Student: The target is a lipocalin/cytosolic fatty-acid binding domain-containing protein from Silvanigrellaceae, possibly just one domain of it: MIKYLKFTLYPFITCFSPIIHSQEAVANDLIASEFKFDITRYLGTWHEQARLETTFQKNCDSSRAHYSLNNDGSIKVLNTCNRLDGSSNDIIGRAKIDSKDPSGRNLIVSFNFITDIINFFRGVNYSIYYIDKYYKYAIVGTPQKDMLWILTREKMIQSETLEKLINSAKDFGFDTSKIIYDKR

The starting design is a 67-residue minibinder: GITILDVLDTLEEFAKRKGRDPEELDRQFDELREYAKKGMSEMELAMVVQLFVPQSEREEFKDELFS

A model of the two together, with the target as the first chain:
């Protein structure tokens, strides 16, 4: 707003406001001016670092997602839940990019098995709110922001990196007070 | 048509027949039905079904639901 006019009168605030500079630097790193999202670079394995609680993951200790290309050009979604007792299970879906969205970051994930059972309305239910230019860090969730997943290519990341990703999710409007961390 | 609650009822009976603890399933499915009454998305229902029905058994489950 008019804060930089006031900050010229308060040099301590200008010089020692690292939160303001840190958030601007993180936002600039997260949003490249010439970046164009390429879904084919999004494919492969993503490790879940954190999520909001869901009714279908209550007993899930660690999770990962794998995205691959189907022969018809749609995306196979393979979500794996692992538990500390050694048990696991997979959830399989199919995704396509919402053709009305030029960003390519809004996906319609469907489960043909469930569609055959009930007449669900299909709309965007998977949004990539953030993806870095090297496709190493992603913040994904629903348009309603009731589901959130923090995804990374590396299984092991620094706690500072995870903290930055969670703060970015909060800035996108997610309620991060109930974050569930992936267990090791 | 088939409702979300119909799917959950069939799913509970399917899980019981596959040897899951009936008392634990009653509690779990009571919670799921209450959640579904407040609104459950296709993605949520699909993930719940896939938790109880392995890929190899999904045709069997579909047959039970539509029988």
């Amino acid at each position: 707003m008019i804060k930089y006019l006031k900050f010229t009168l308060y040099p301590f605030i200008t010089c020692f406001s690292p939160i303001i500079h840190s958030q601007e630097a993180v936002a600039n790193d997260l949003i490249a001016s010439e970046f164009k999202f390429d879904i084919t670079r999004y494919l492969g394995t993503w490790h879940e670092q954190a999520r909001l609680e869901t009714t279908f993951q209550k007993n899930c200790d660690s999770s990962r997602a794998h995205y691959s290309l189907n022969n018809d050009g749609s995306i196979k979604v393979l979500n794996t839940c692992n538990r500390l007792d050694g048990s696991s299970n997979d959830i399989i879906g199919r995704a396509k990019i919402d053709s009305k969205d030029p960003s390519g970051r809004n996906l319609i994930v469907s489960f043909n098995f469930i569609t055959d059972i009930i007449n669900f309305f299909r709309g965007v239910n998977y949004s990539i709110y953030y993806i870095d230019k090297y496709y190493k860090y992603a913040i994904v969730g629903t348009p309603q922001k009731d589901m959130l997943w923090i995804l990374t290519r590396e299984k092991m990341i620094q706690s500072e990196t995870l903290e930055k990703l969670i703060n970015s999710a909060k800035d996108f409007g997610f309620d991060t007070s109930k974050i569930i961390y992936d267990k090791r | 048509g088939i409702t979300i609650l119909d799917v959950l009822d069939t799913l509970e009976e399917f899980a019981k027949r596959k040897g899951r603890d009936p008392e634990e399933l009653d509690r779990q499915f009571d919670e799921l039905r209450e959640y579904a009454k407040k609104g459950m998305s296709e993605m949520e229902l699909a993930m719940v079904v896939q938790l109880f029905v392995p890929q190899s058994e999904r045709e069997e489950f579909k047959d039970e639901l539509f029988s």

How does it sit on the target?

Tutor: The prediction cannot place this helical binder with any confidence. Every structure and outcome we discuss is computed, and none is measured. The starting design is our baseline, and each mutant is built on and compared with the best design so far.

Student: What happens with I4M, L45G and F66K together?

Tutor: The mutant scores below the baseline. These binder positions lie in helices 1, 3 and 4, and neither version docks convincingly, so contacts offer no explanation. Glycine tends to destabilize a helix, but we cannot single out L45G.

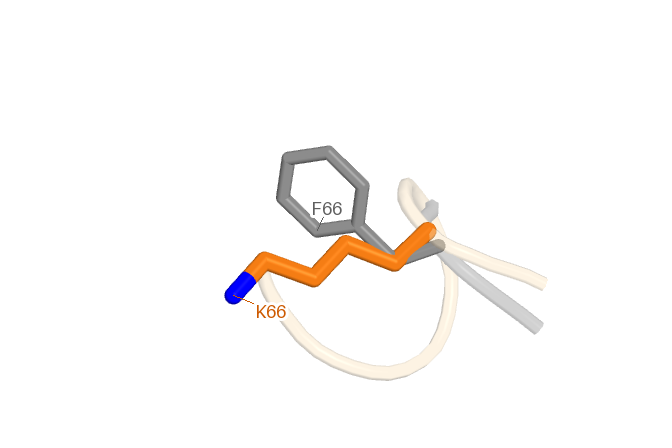
F66K, with the old binder laid onto the new pose and no target residue near enough to draw; close-ups show old side chains in gray, new ones in orange and target residues in blue. Dashes in these pictures mark polar contacts in a single prediction; the text follows the consensus of the predictions, so the two can differ.

Student: And E44Y, in helix 3?

Tutor: It comes out ahead in the prediction. The binder now takes up a defined position, with Y44 against the target's T54, F56 and M147 and hydrogen bonding to the backbone of T55. Tyrosine probably suits this spot because its ring covers nonpolar surface, which glutamate does poorly, while its hydroxyl can satisfy a polar group. E44Y joins the baseline.

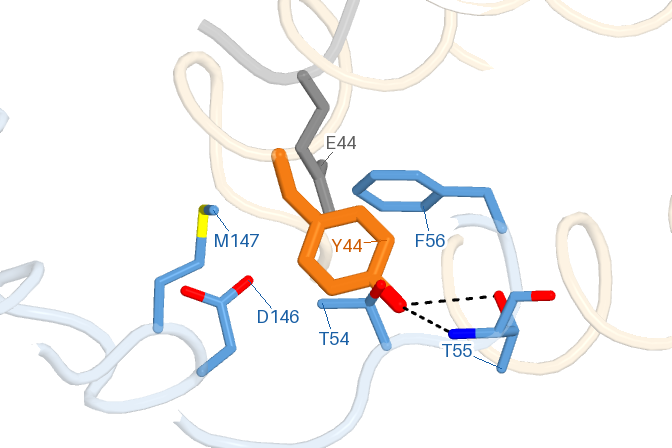
E44Y beside target residues T54, T55, F56, D146 and M147.

Student: What about L51I, further along that helix?

Tutor: Predicted affinity is essentially unchanged. Both side chains rest on the target's F56, which seems to accept either shape of this small hydrocarbon group. L51 stays.

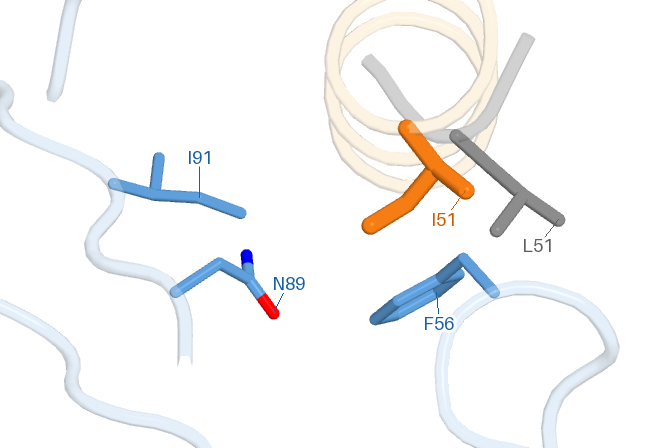
L51I with target residues F56, N89 and I91.

Student: How does the combination of L32P, E42H and A46I fare?

Tutor: It ties with the baseline, though many contacts shift. In helix 2, proline gives up leucine's contact with the target's T55. In helix 3, position 42 moves from the target's F120 to F121 and R122, hydrogen bonding to the F121 backbone, and position 46 trades F111 and F121 for I114 and I118.

The binder's L45, F61 and K62 also pick up the target's F121, I117 and D116 respectively, while Y44 loses its hydrogen bond. Gains and losses may cancel, and none of these changes is kept.

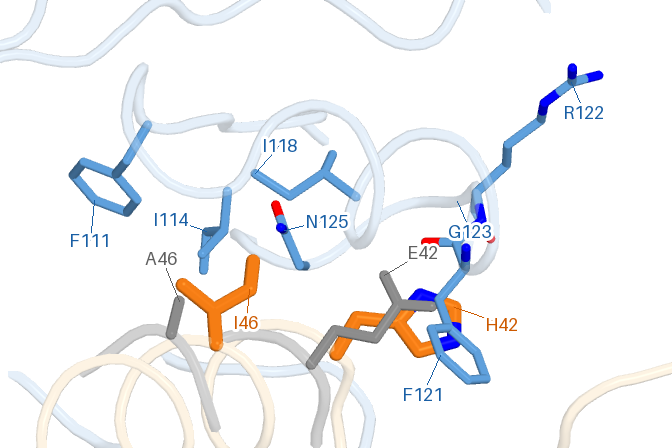
E42H and A46I among target residues F111, I114, I118, F121 and R122.

Student: What does V49K do?

Tutor: It is predicted to diminish binding. V49, in helix 3, leans on the target's F113, and with lysine there the binder has no reliable placement. Pushing a long, charged side chain into a greasy contact is the likely cost.

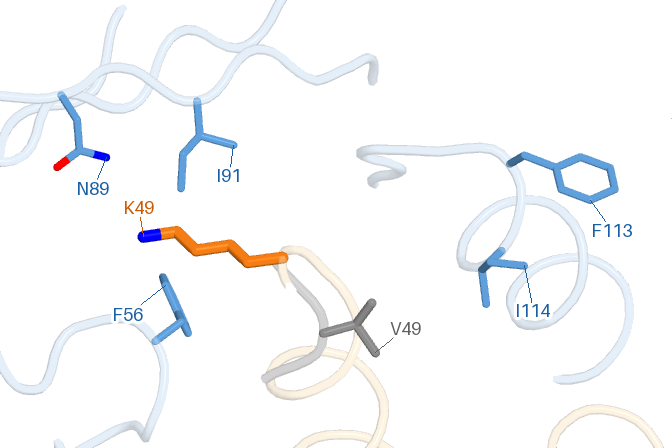
V49K near target residues F56, I91, F113 and I114.

Student: Suppose L51I is paired with R58F.

Tutor: The pair scores level with the baseline. I51 still meets the target's F56. In helix 4, R58 lies against the target's F113, and phenylalanine keeps that contact and adds N112. Since L51I is neutral alone, the new ring appears to bring little, and neither change carries forward.

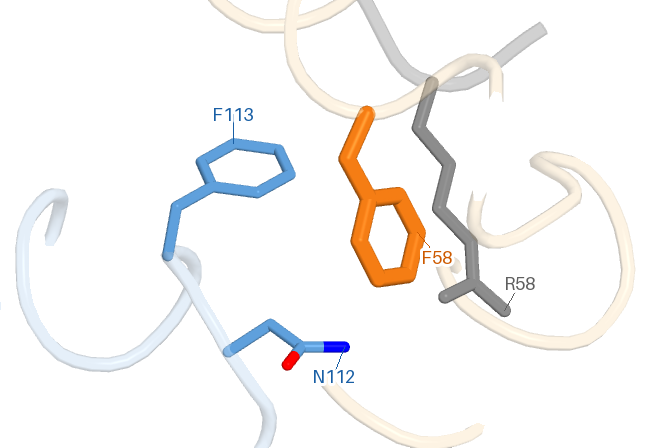
R58F next to target residues N112 and F113.

Student: What about E24Q with Y44R?

Tutor: That mutant underperforms in silico, and its docking becomes uncertain. E24, in helix 2, makes no consistent contact with the target, whereas Y44 engages T54, T55, F56 and M147. Losing the tyrosine is the likelier cause, since the binder also lacks a defined position with glutamate there, but this mutant does not isolate it.

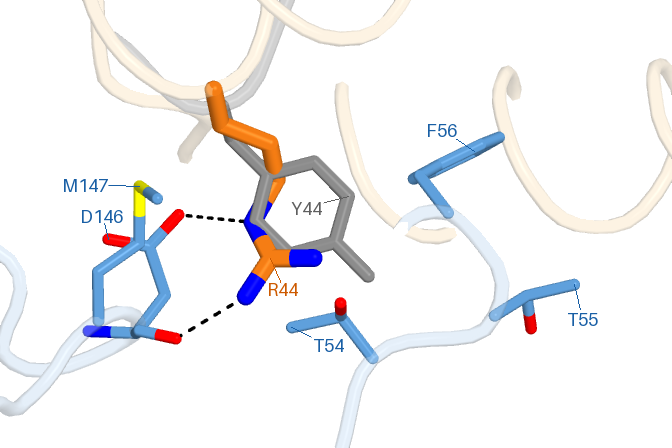
Y44R with target residues T54, T55, F56, D146 and M147.

Student: And G39L with V48F?

Tutor: Predicted affinity decreases sharply. G39, in the loop before helix 3, only grazes the target's D146, while V48 sits against F56. The mutant has no dependable binding position. Phenylalanine may be too bulky for valine's space, or the loop may need glycine's flexibility, and we cannot tell which.

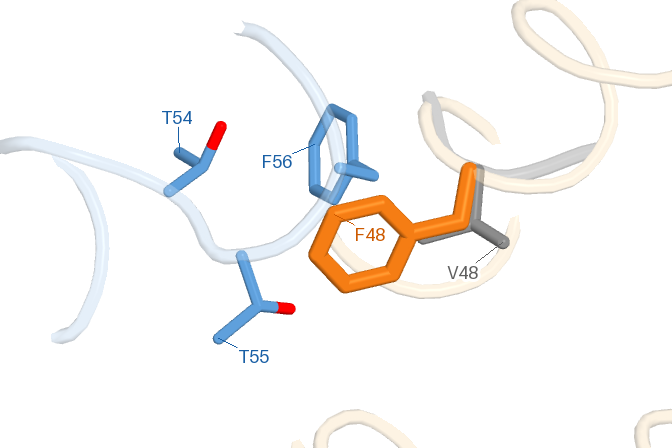
V48F laid onto the earlier design's pose, with target residues T54, T55 and F56.

Student: How do R58W and F61S do together?

Tutor: They come out behind in the prediction, and the binder's placement is no longer clear. In the baseline, these helix 4 residues meet the target's F113 and, faintly, I117. Tryptophan could crowd the interface, or losing F61 could loosen the binder's own core.

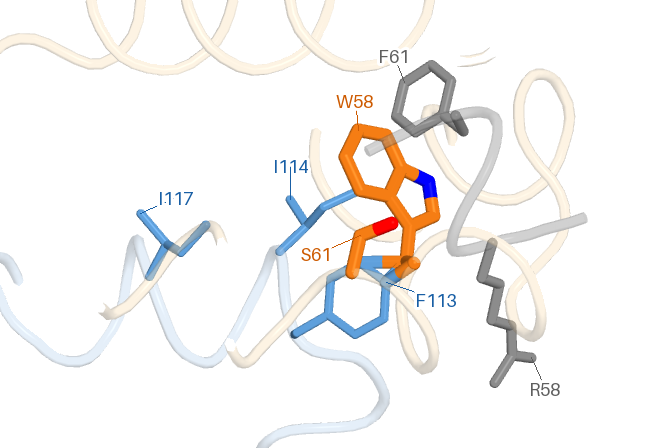
R58W and F61S near target residues F113, I114 and I117.

Student: What about E42D, R58L and F66L?

Tutor: The prediction barely moves. Position 42 shifts from the target's F120 to I118, leucine takes over arginine's contact with F113, and shortening position 66 drops its contact with I117. That contact looks dispensable, unless the other changes compensate. The baseline still carries only E44Y.

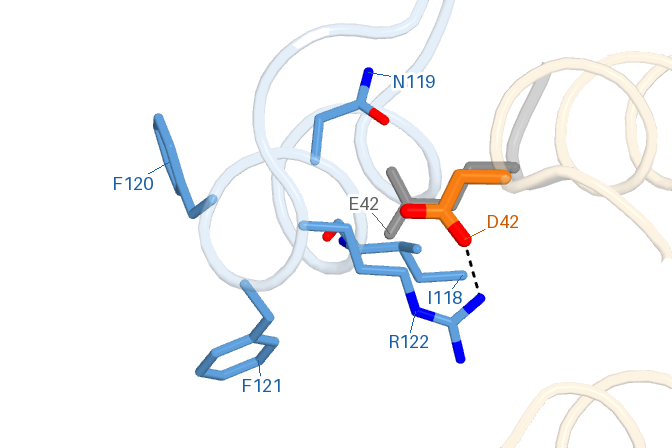
E42D beside target residues I118, F120, F121 and R122.

Student: Does V7T, in helix 1, make a difference?

Tutor: It scores about the same. V7 just brushes the target's I118, and threonine makes no lasting contact. The binder's V48 also slips off the target's F56. Position 7 seems peripheral enough to tolerate a polar group of similar size, and the change is not kept.

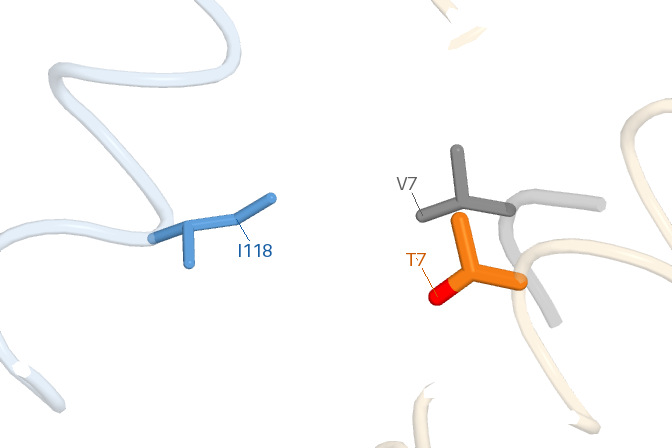
V7T with target residue I118.

Student: And R58S alone?

Tutor: Predicted affinity holds steady, so R58 stays. Even serine touches the target's F113. Elsewhere, the binder's L32 gains the target's F56 as M47 loses it, while Y44 adds D146 and A46 adds I114. With serine, leucine and phenylalanine all appearing in neutral mutants, arginine's charge seems unnecessary in this baseline.

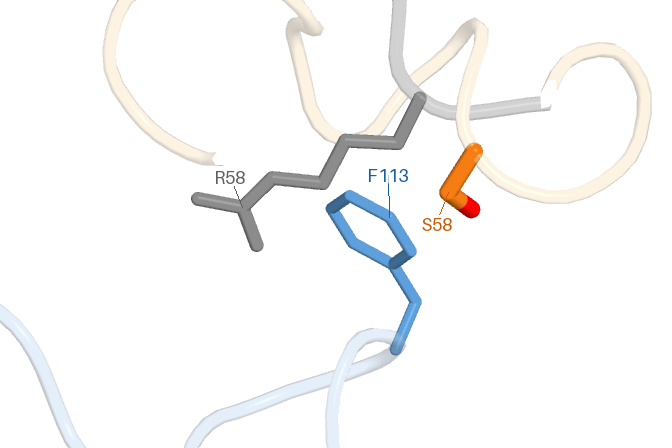
R58S next to target residue F113.

Student: What does M43Q do?

Tutor: It scores below the baseline, with no trustworthy docking. M43, in helix 3, nestles among the target's V109, F111, N125, T142 and M147. Glutamine is similar in length, so the problem is probably polarity: its amide would have to shed water to enter a largely nonpolar pocket.

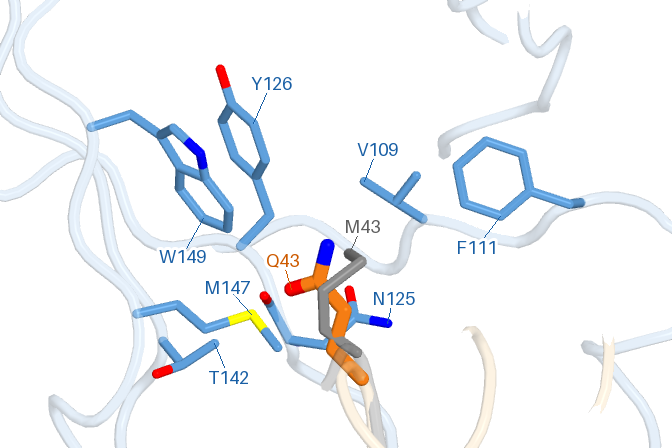
M43Q among target residues V109, F111, N125, T142, M147 and W149.

Student: How about I4K with L32T?

Tutor: The pair is predicted to boost binding. I4 has no regular partner, but K4 lies against the target's F120, plausibly through its hydrocarbon stem. L32 simply touches the target's T55, whereas T32 hydrogen bonds to it and also meets F56, a mix suited to threonine's hydroxyl and methyl groups.

The target's F56 now contacts the binder's Q28 and F29 in helix 2 and leaves Y44 and M47, while M43 exchanges the target's M147 for W149. Neither change can take the credit alone, and both join E44Y in the baseline.

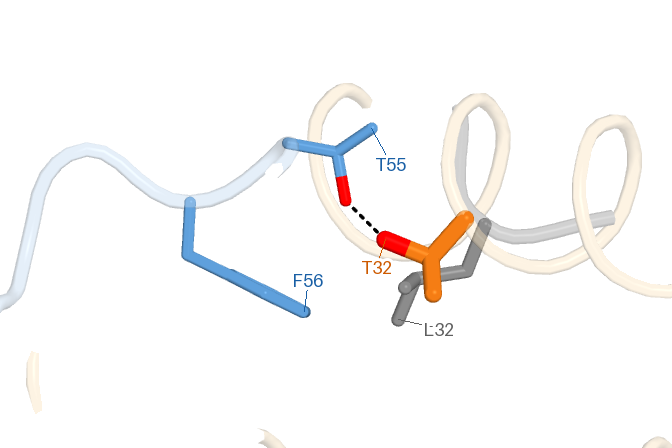
L32T with target residues T55 and F56.

Student: What happens with Q28F on that baseline?

Tutor: Predicted affinity decreases. Q28 touches the target's F56, and phenylalanine reaches both T55 and F56. However, the binder's F29 and T32 lose F56, while Y44 regains it and hydrogen bonds to T55. M43 returns from the target's W149 to M147. The added ring may displace a better arrangement of helix 2, so Q28 stays.

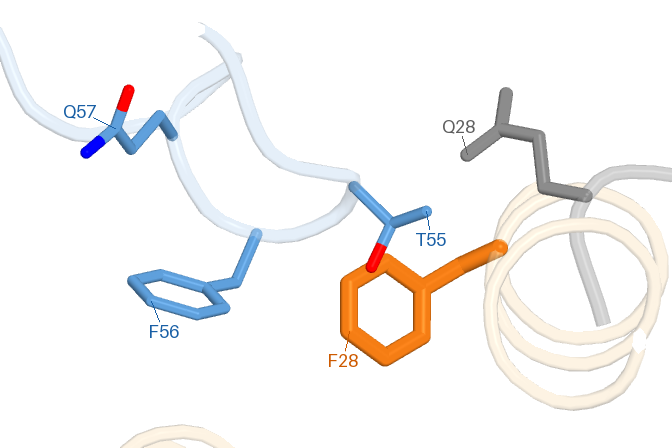
Q28F beside target residues T55, F56 and Q57.

Student: And E42D, M47F and F66E together?

Tutor: This mutant outperforms the baseline in silico by a wide margin, and all three changes are kept. D42 preserves glutamate's contacts with the target's F120 and F121, including the hydrogen bond to the F121 backbone. E66 touches I117, just as phenylalanine does. Position 47 switches from the target's F111, M147 and W149 to T54, C60 and M147.

Elsewhere, the binder's I2 reaches the target's I118, Y44 hydrogen bonds to T55, and Q50 to the backbone of N89. It is tempting to think the rigid F47 ring seats helix 3 better, since its partners change most, but no mutant tests it alone.

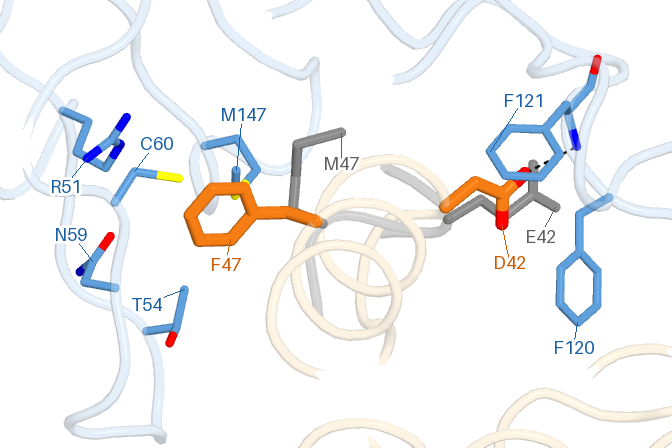
M47F and E42D with target residues T54, C60, F120, F121 and M147.

Student: Which design is best overall?

Tutor: That last mutant, which carries I4K, L32T, E42D, E44Y, M47F and F66E. It scores far above the start, and its interface is predicted with confidence.

Its sequence is: GITKLDVLDTLEEFAKRKGRDPEELDRQFDETREYAKKGMSDMYLAFVVQLFVPQSEREEFKDELES

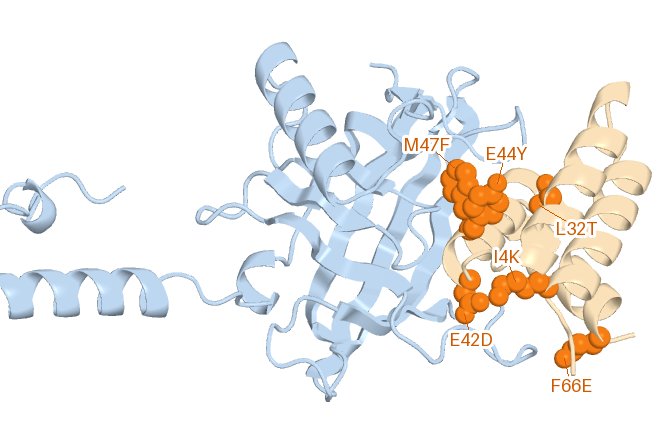
The final complex, with the target in pale blue, the binder in pale orange and side chains that differ from the start as orange spheres.

Student: So what does this target want from a binder?

Tutor: The predictions favor a mostly hydrophobic helix 3 at the center of the interface. The clearest evidence is for tyrosine at binder position 44, combining a ring and hydrogen bonds at the target's T54, T55 and M147; methionine at 43, against F111 and W149; and a nonpolar residue such as valine at 49, against F113. Phenylalanine at 47 and threonine at 32 belong to favored combinations, though their separate contributions are unknown.

Around that center, the binder's L25, Q28, F29, T32, V48 and F52 enclose the target's F56, and helix 4 runs along F113 and I117. Polar contacts complete the model: the binder's Y35 and S41 hydrogen bond to the target's D146, Q50 and R58 to N89, and K62 forms a salt bridge with D116. Positions 7, 51 and 58 tolerate some substitutions, at least in the earlier baseline.

The predictions argue against glutamine at 43, lysine at 49 and charged residues at 44. They also discourage extra bulk around the target's F56, where phenylalanine scores below the baseline at 28 and, alongside G39L, far below it at 48.